# Side-chain swaps in a minibinder for the RNA polymerase omega subunit

A tyrosine beside a patch of leucine and isoleucine marks the binding site on the target, the omega subunit of DNA-directed RNA polymerase from Halanaerobiales.

Target sequence: MITEPSAEQLIGKADSLYTVIILGSKRARHLNQNGPELLEKYRSKKLVSKSLEEIEKDKLTYEKRSSY

Starting minibinder, 87 residues: PSKDEKEKLIQAFKNQALKVLKDDEEGKELVKEIVEKLAKSPDFDVDALEVLRYLAAKIKDKKVLKNFLIEIDENLDDDDDIEIKIN

Backbone model:
């Protein structure tokens, strides 16, 4: 169960909260596939929650590719 | 079986949003539109739906929730691919 970070804490970390959602999902998959953790401590053990904590702490950036 | 889990999360999101928007017919129609799009979207897996549901659940104000849902609806039509970069 996700308990943090809040939407208010995630606003401004990407061009939209939609992007935050997709970024969080993709990072959770990366963590599941042996991607290195970027924080020393997490508030949650759930991978999706860990991904959101990394986003909130500015550990991730992203790049969008258009369908073309 | 991730397809069953995805459908469960979509229905949970739908029910949650409709409770907040119970008096807003336009908002309810927006939710129904989003639900259809989520079912067809390959980028919205179980983890993405969990985040969507979590963020939506934290929004108590109808107007704020409606604006959030409009943003989701607009982006679900885009076919952008997002690549993670680690700093």
């Amino acid at each position: 169960m996700i308990t943090e970070p809040s939407a208010e804490q995630l606003i401004g970390k990407a061009d939209s909260l939609y992007t935050v959602i997709i970024l969080g999902s993709k990072r959770a998959r990366h963590l599941n596939q042996n991607g290195p953790e970027l924080l020393e401590k997490y508030r949650s053990k759930k991978l999706v929650s860990k991904s959101l904590e990394e986003i909130e702490k500015d550990k991730l950036t992203y790049e969008k590719r258009s369908s073309y | 079986p991730s397809k069953d889990e995805k459908e469960k999360l979509i229905q949970a999101f739908k029910n949650q949003a409709l409770k907040v928007l119970k008096d807003d017919e336009e908002g309810k129609e927006l939710v129904k539109e989003i639900v259809e799009k989520l079912a067809k979207s390959p980028d919205f897996d179980v983890d993405a739906l969990e985040v969507l549901r979590y963020l939506a659940a934290k929004i108590k104000d109808k107007k704020v929730l409606k604006n959030f849902l409009i943003e989701i609806d607009e982006n679900l039509d885009d076919d952008d691919d997002i690549e993670i970069k680690i700093n």

That tyrosine is target Y18. Two binder helices cover it and its neighbours L17 and I21, while the binder's final strand pairs with the target strand around T61 and E63. All complexes here are computer models, so every outcome is a prediction rather than a measurement. Each trial alters the baseline, meaning the best design so far.

## Trial 1: E50W, Y54F, E83I

With E50W, Y54F and E83I, predicted affinity stays about level. Binder position 50 loses its salt bridge to target K46, and F54, lacking a hydroxyl, gives up hydrogen bonds to the backbone of target T3, E4 and P5. Binder I83 loses a salt bridge to target R65 but removes a like charge near target E63, so gains and losses may cancel. The baseline stands.

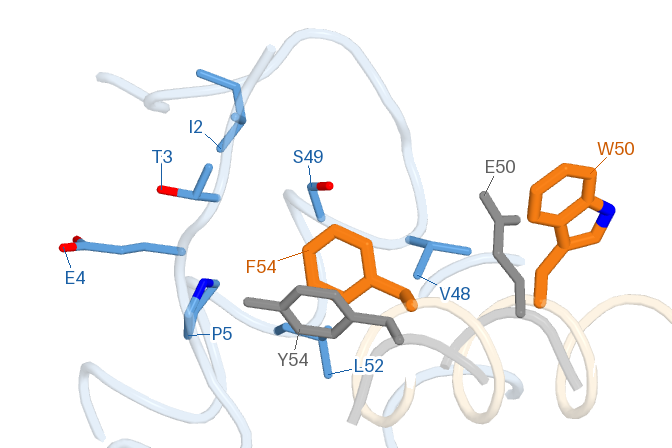
Y54F and E50W near target T3, E4, P5, V48 and L52, with old side chains gray, new ones orange and target residues blue. In every panel, a dashed line is a polar contact in that particular model; the description keeps to bonds found in a majority of the models.

## Trial 2: N75W

N75W underperforms in silico and is dropped. The asparagine, in the binder's fourth helix, rests against target Y18, whereas tryptophan finds no lasting partner and the binder shifts position. The large ring probably does not fit there.

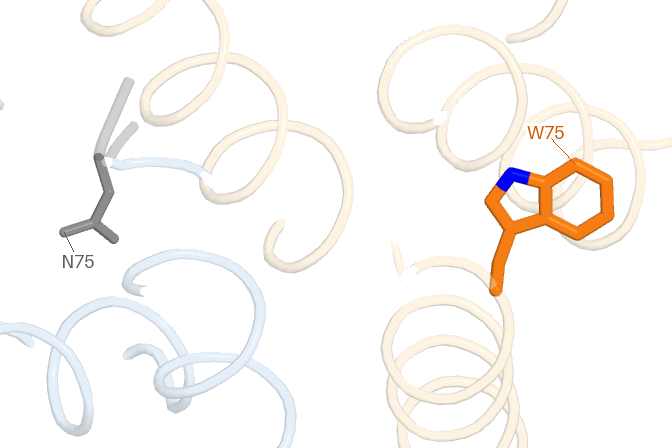
N75W, with the old binder laid onto the new pose.

## Trial 3: I72L, L76V, E83D

I72L, L76V and E83D leave modelled binding essentially unchanged and are not kept. Binder L72 still meets target Y18, though the shorter V76 only grazes it. Binder D83 preserves both the salt bridge to target R65 and the like charge near target E63. Similar chemistry seems to do a similar job.

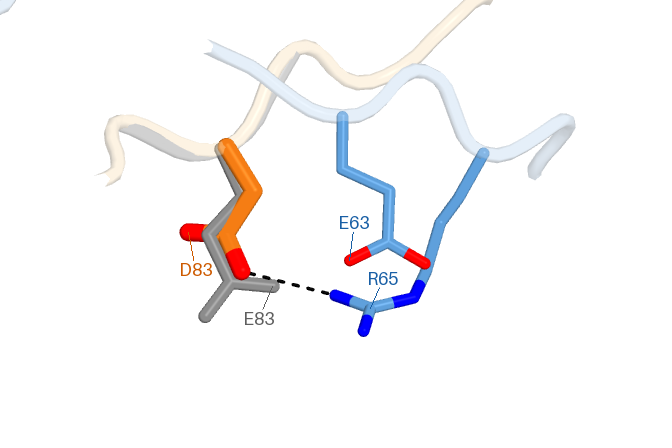
E83D beside target E63 and R65.

## Trial 4: D47S, A48I

Together, D47S and A48I are expected to hurt, so neither is adopted. In the binder's third helix, S47 loses target V48, while I48 presses against target I22 and S25. Nearby, binder F44 loses target I21 and I22, suggesting that added bulk displaces the preceding loop.

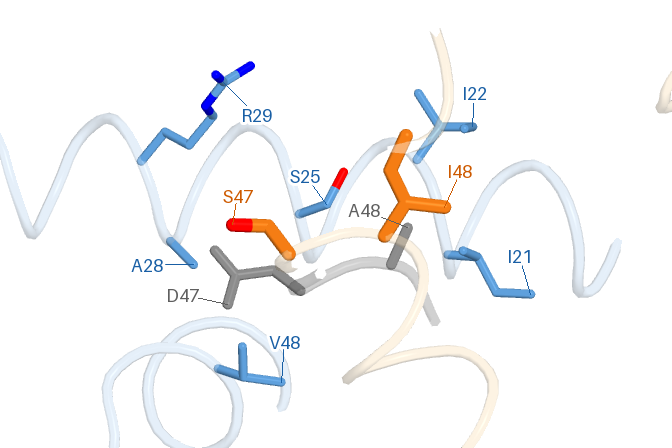
D47S and A48I near target I21, I22, S25 and V48.

## Trial 5: A48Y, E83K

Predicted affinity decreases with A48Y and E83K, and the baseline stays. Binder Y48 takes over target Y18, I21 and I22, the very residues that binder F44 loses. On the strand, K83 keeps its backbone pairing with target E63 but forfeits the salt bridge to target R65. Either swap could be responsible.

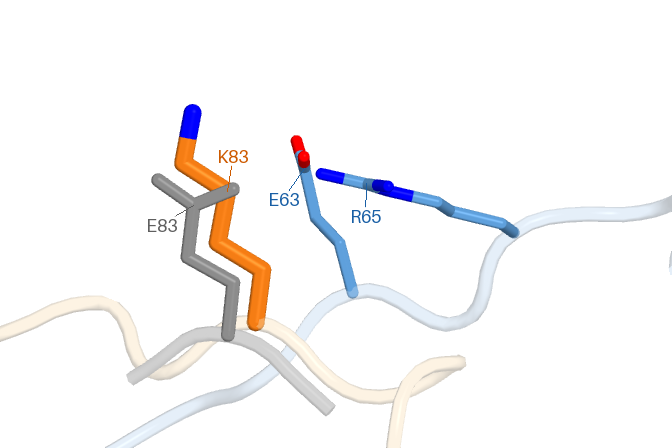
E83K beside target E63 and R65.

## Trial 6: K58R

K58R outperforms the starting design in silico and becomes the baseline. The lysine, ending the binder's third helix, has no stable partner. Arginine lies against target M1 and hydrogen-bonds to the backbone of target I2, plausibly because its guanidinium group reaches further and offers more donors. Contacts also shift elsewhere: binder I59 gains target A7, while binder D45 loses its hydrogen bond to target S25.

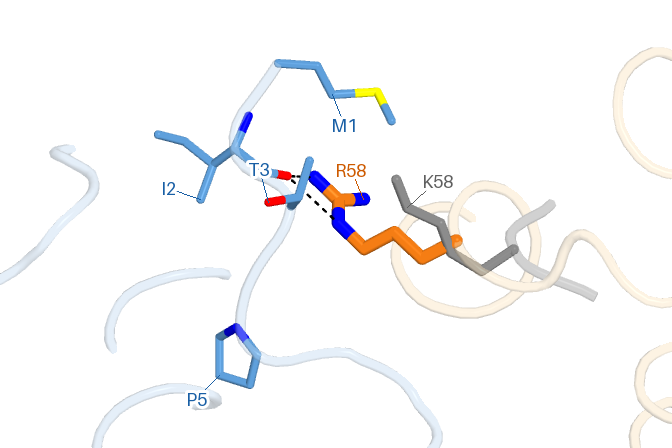
K58R near target M1, I2, T3 and P5.

## Trial 7: L52Y, L76M

L52Y and L76M make the design far less likely to bind, by the model, and are discarded. Binder Y52 touches target I21 as leucine does, and M76 makes fuller contact with target Y18. These contacts do not explain the drop, though a large, polar-tipped ring may suit the hydrophobic patch poorly.

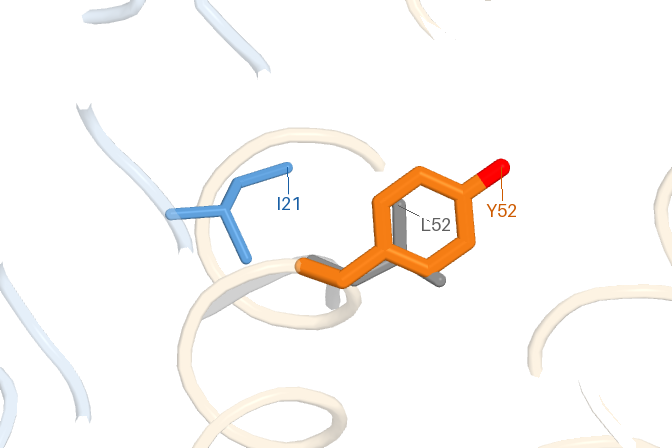
L52Y beside target I21.

## Trial 8: D45S, E71Q, K85I

With D45S, E71Q and K85I, predicted affinity increases, and all three carry forward. Binder S45 gives up a salt bridge to target R29, while Q71 keeps the hydrogen bond to the backbone of target L17. Binder I85 trades contact with target E63 for packing against target T61 and Y62. Beta-branched residues such as isoleucine favor strands, which may help, but no single swap can be credited.

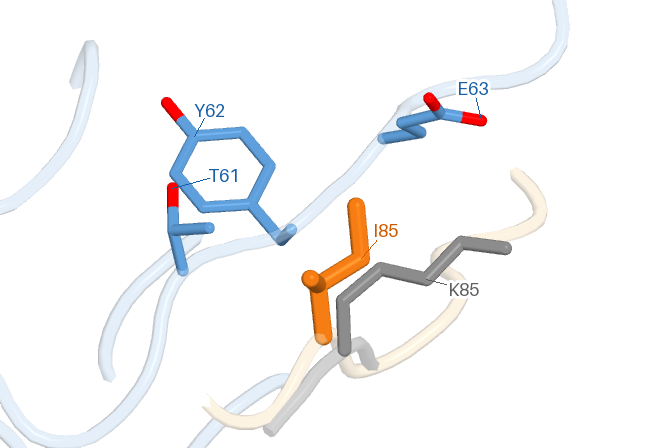
K85I alongside target T61, Y62 and E63.

## Trial 9: A48F

A48F sharply lowers predicted affinity and is rejected. Alanine just brushes target I21 and S25, whereas phenylalanine covers target Y18, I21 and I22. Meanwhile, binder F44 loses target I21 and binder V51 loses target G24. As with isoleucine and tyrosine here, a larger side chain seems to crowd out its neighbours.

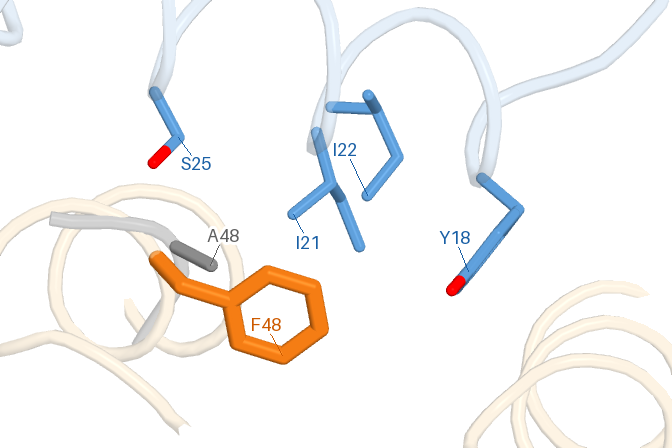
A48F among target Y18, I21, I22 and S25.

## Trial 10: R58K, Q71E, I85K

The reversions R58K, Q71E and I85K underperform heavily in silico, leaving the baseline intact. Binder K58 and K85 form salt bridges with target E4 and E63 respectively, and E71 keeps glutamine's contacts. Gone are the hydrogen bond to target I2 and the packing against target T61 and Y62. The new charge pairs apparently cannot compensate, perhaps because water competes for surface charges.

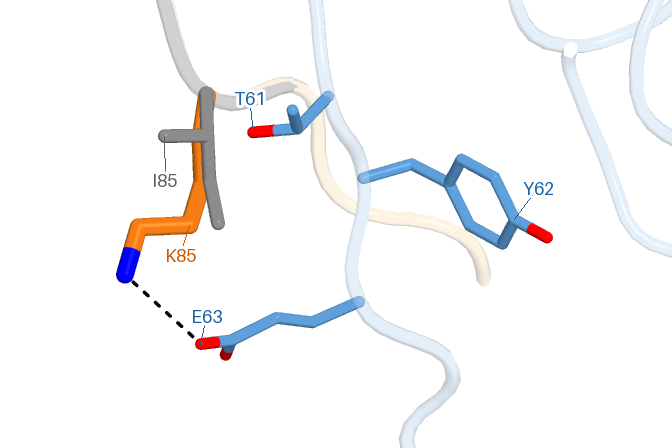
I85K alongside target T61, Y62 and E63.

## Trial 11: Y54K, Q71I

Y54K and Q71I are expected to hurt greatly and are set aside. In the baseline, binder Y54 hydrogen-bonds to the target backbone at E4 and P5, and Q71 does so at target L17. Lysine lacks the ring and hydroxyl, and isoleucine's side chain cannot hydrogen-bond. The variant cannot be placed reliably on the target, so its contacts are unknown.

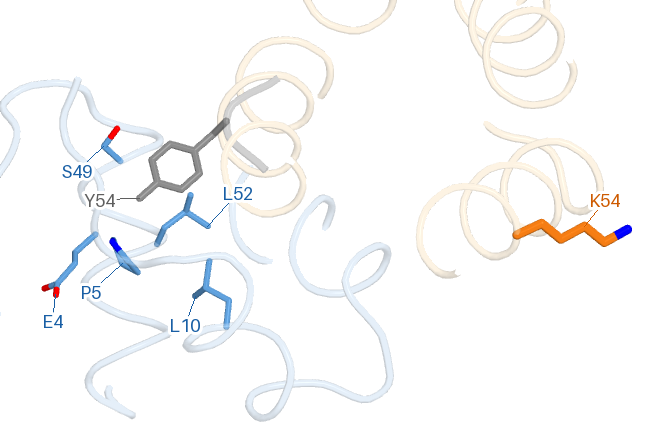
Y54K, laid onto the earlier design's pose, near target E4, P5 and L52.

## Trial 12: E33K, D81E, I86F

By the model, E33K, D81E and I86F make binding less likely, and none is kept. Binder position 33 has no steady partner either way. Binder E81 retains its backbone bond to target R65 but loses the salt bridge, and F86 moves from target L38 to H30. Binder N87 loses its pairing with target K59, hinting that the strand's end loosens.

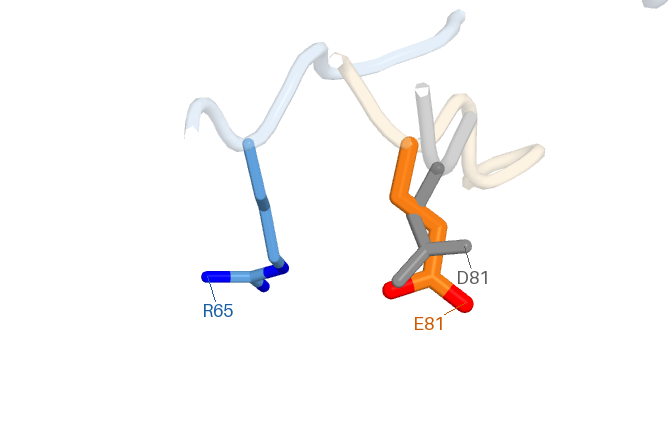
D81E beside target R65.

## Trial 13: L76I, I84A, I86F

Predicted affinity falls steeply with L76I, I84A and I86F, so the baseline holds. Binder position 76 still only skims target Y18. Binder I84 nestles among target L23, K26, R27 and H30, a pocket that alanine probably cannot fill. Binder F86 leaves target L38 for R27, H30 and L60, apparently without making up the loss.

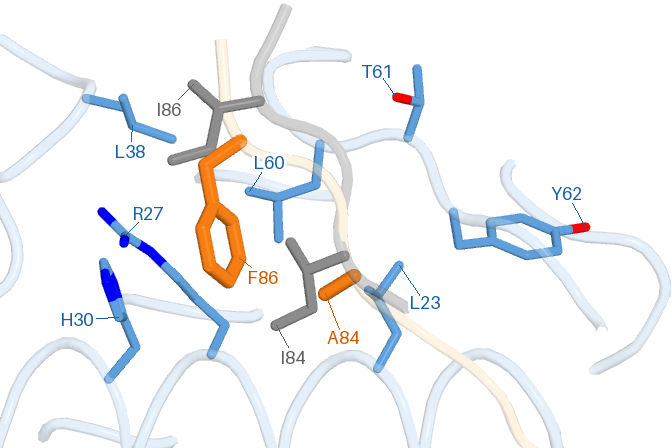
I86F and I84A near target L23, R27, H30, L38 and L60.

## Trial 14: F68W

F68W underperforms the baseline in silico and is dropped. From the binder's fourth helix, either ring contacts target L17 and I21. With tryptophan, however, binder F44 and L52 both lose target I21, suggesting that the wider ring disturbs shared packing.

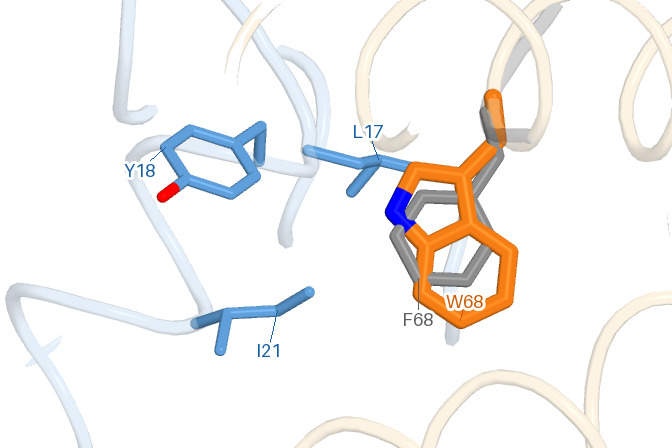
F68W near target L17, Y18 and I21.

## Trial 15: I84A

On its own, I84A decreases predicted affinity and is not adopted. Isoleucine's packing against target L23, K26, R27 and H30 gives way to glancing contacts. This supports a need for hydrophobic bulk here, since even lysine and arginine offer nonpolar stems to pack against.

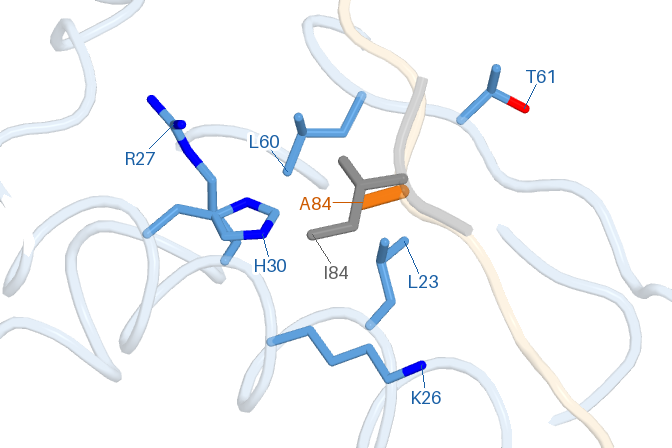
I84A among target L23, K26, R27 and H30.

## Trial 16: D47Y, D80Y

D47Y and D80Y are expected to help, and both join the baseline. Binder Y47 keeps aspartate's contacts with target S25 and V48, adds target A28 and R29, and hydrogen-bonds to target N32. In the loop before the binder's strand, the previously idle position 80 now meets target Y18, I22 and K64 and hydrogen-bonds to target T19. Both rings seem to cover unused surface, though their separate contributions are untested.

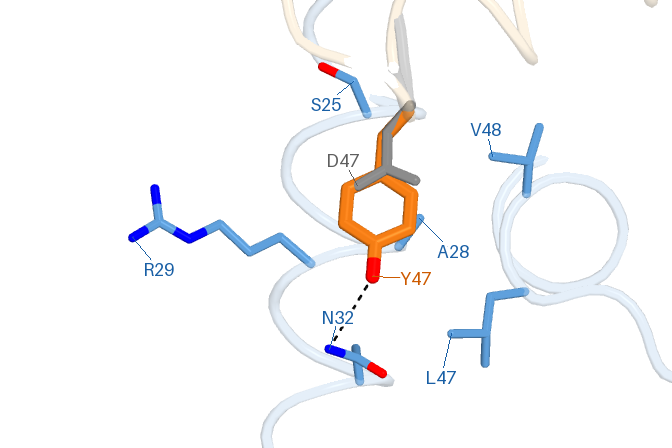
D47Y near target S25, A28, R29, N32 and V48.

## Trial 17: D81E, I84A, I86F

D81E, I84A and I86F leave the design much less likely to bind, by the model, and are rejected. Binder E81 loses salt bridges to target K26 and R65, A84 loses target L23 and R27, and F86 again abandons target L38. Side-chain length and shape appear to matter along this stretch, even when charge is preserved.

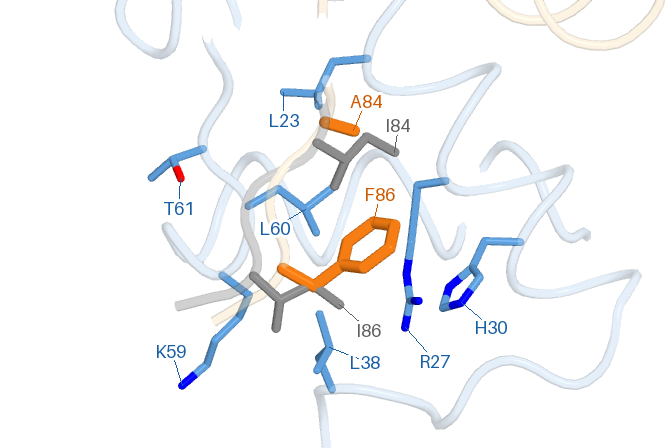
I86F and I84A near target L23, R27, H30, L38 and L60.

## The final design and what the target wants

The best design comes from trial 16. It carries D45S, D47Y, K58R, E71Q, D80Y and K85I, has a confidently modelled interface, and far outperforms the start in silico.

Final sequence: PSKDEKEKLIQAFKNQALKVLKDDEEGKELVKEIVEKLAKSPDFSVYALEVLRYLAARIKDKKVLKNFLIQIDENLDDDYDIEIIIN

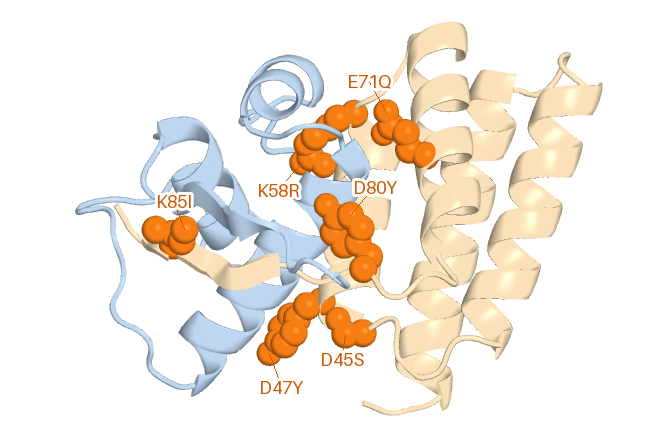
The whole final complex, with the target pale blue, the binder pale orange and side chains that differ from the start as orange spheres.

The predictions favor a snug hydrophobic centre, with binder F44, V51, L52 and F68 around target I21 and a small alanine at binder position 48. Around it, they favor side chains that hydrogen-bond to the target backbone, as binder Y54, R58 and Q71 do, although a variant with F54 holds level. Tyrosines at binder positions 47 and 80, tested together, extend the interface.

Along the binder's strand, the predictions favor backbone pairing with target K59, T61, E63 and R65. Supporting it are binder D81, near target K26 and R65, and isoleucines at binder positions 82, 84, 85 and 86.

The models argue against bulk at binder position 48, tryptophan at 68 or 75, and alanine at 84. L52Y, Y54K, Q71I, D81E and I86F are also suspect, though tested only in combinations. On this target, added contacts look least promising where they displace a neighbour's packing.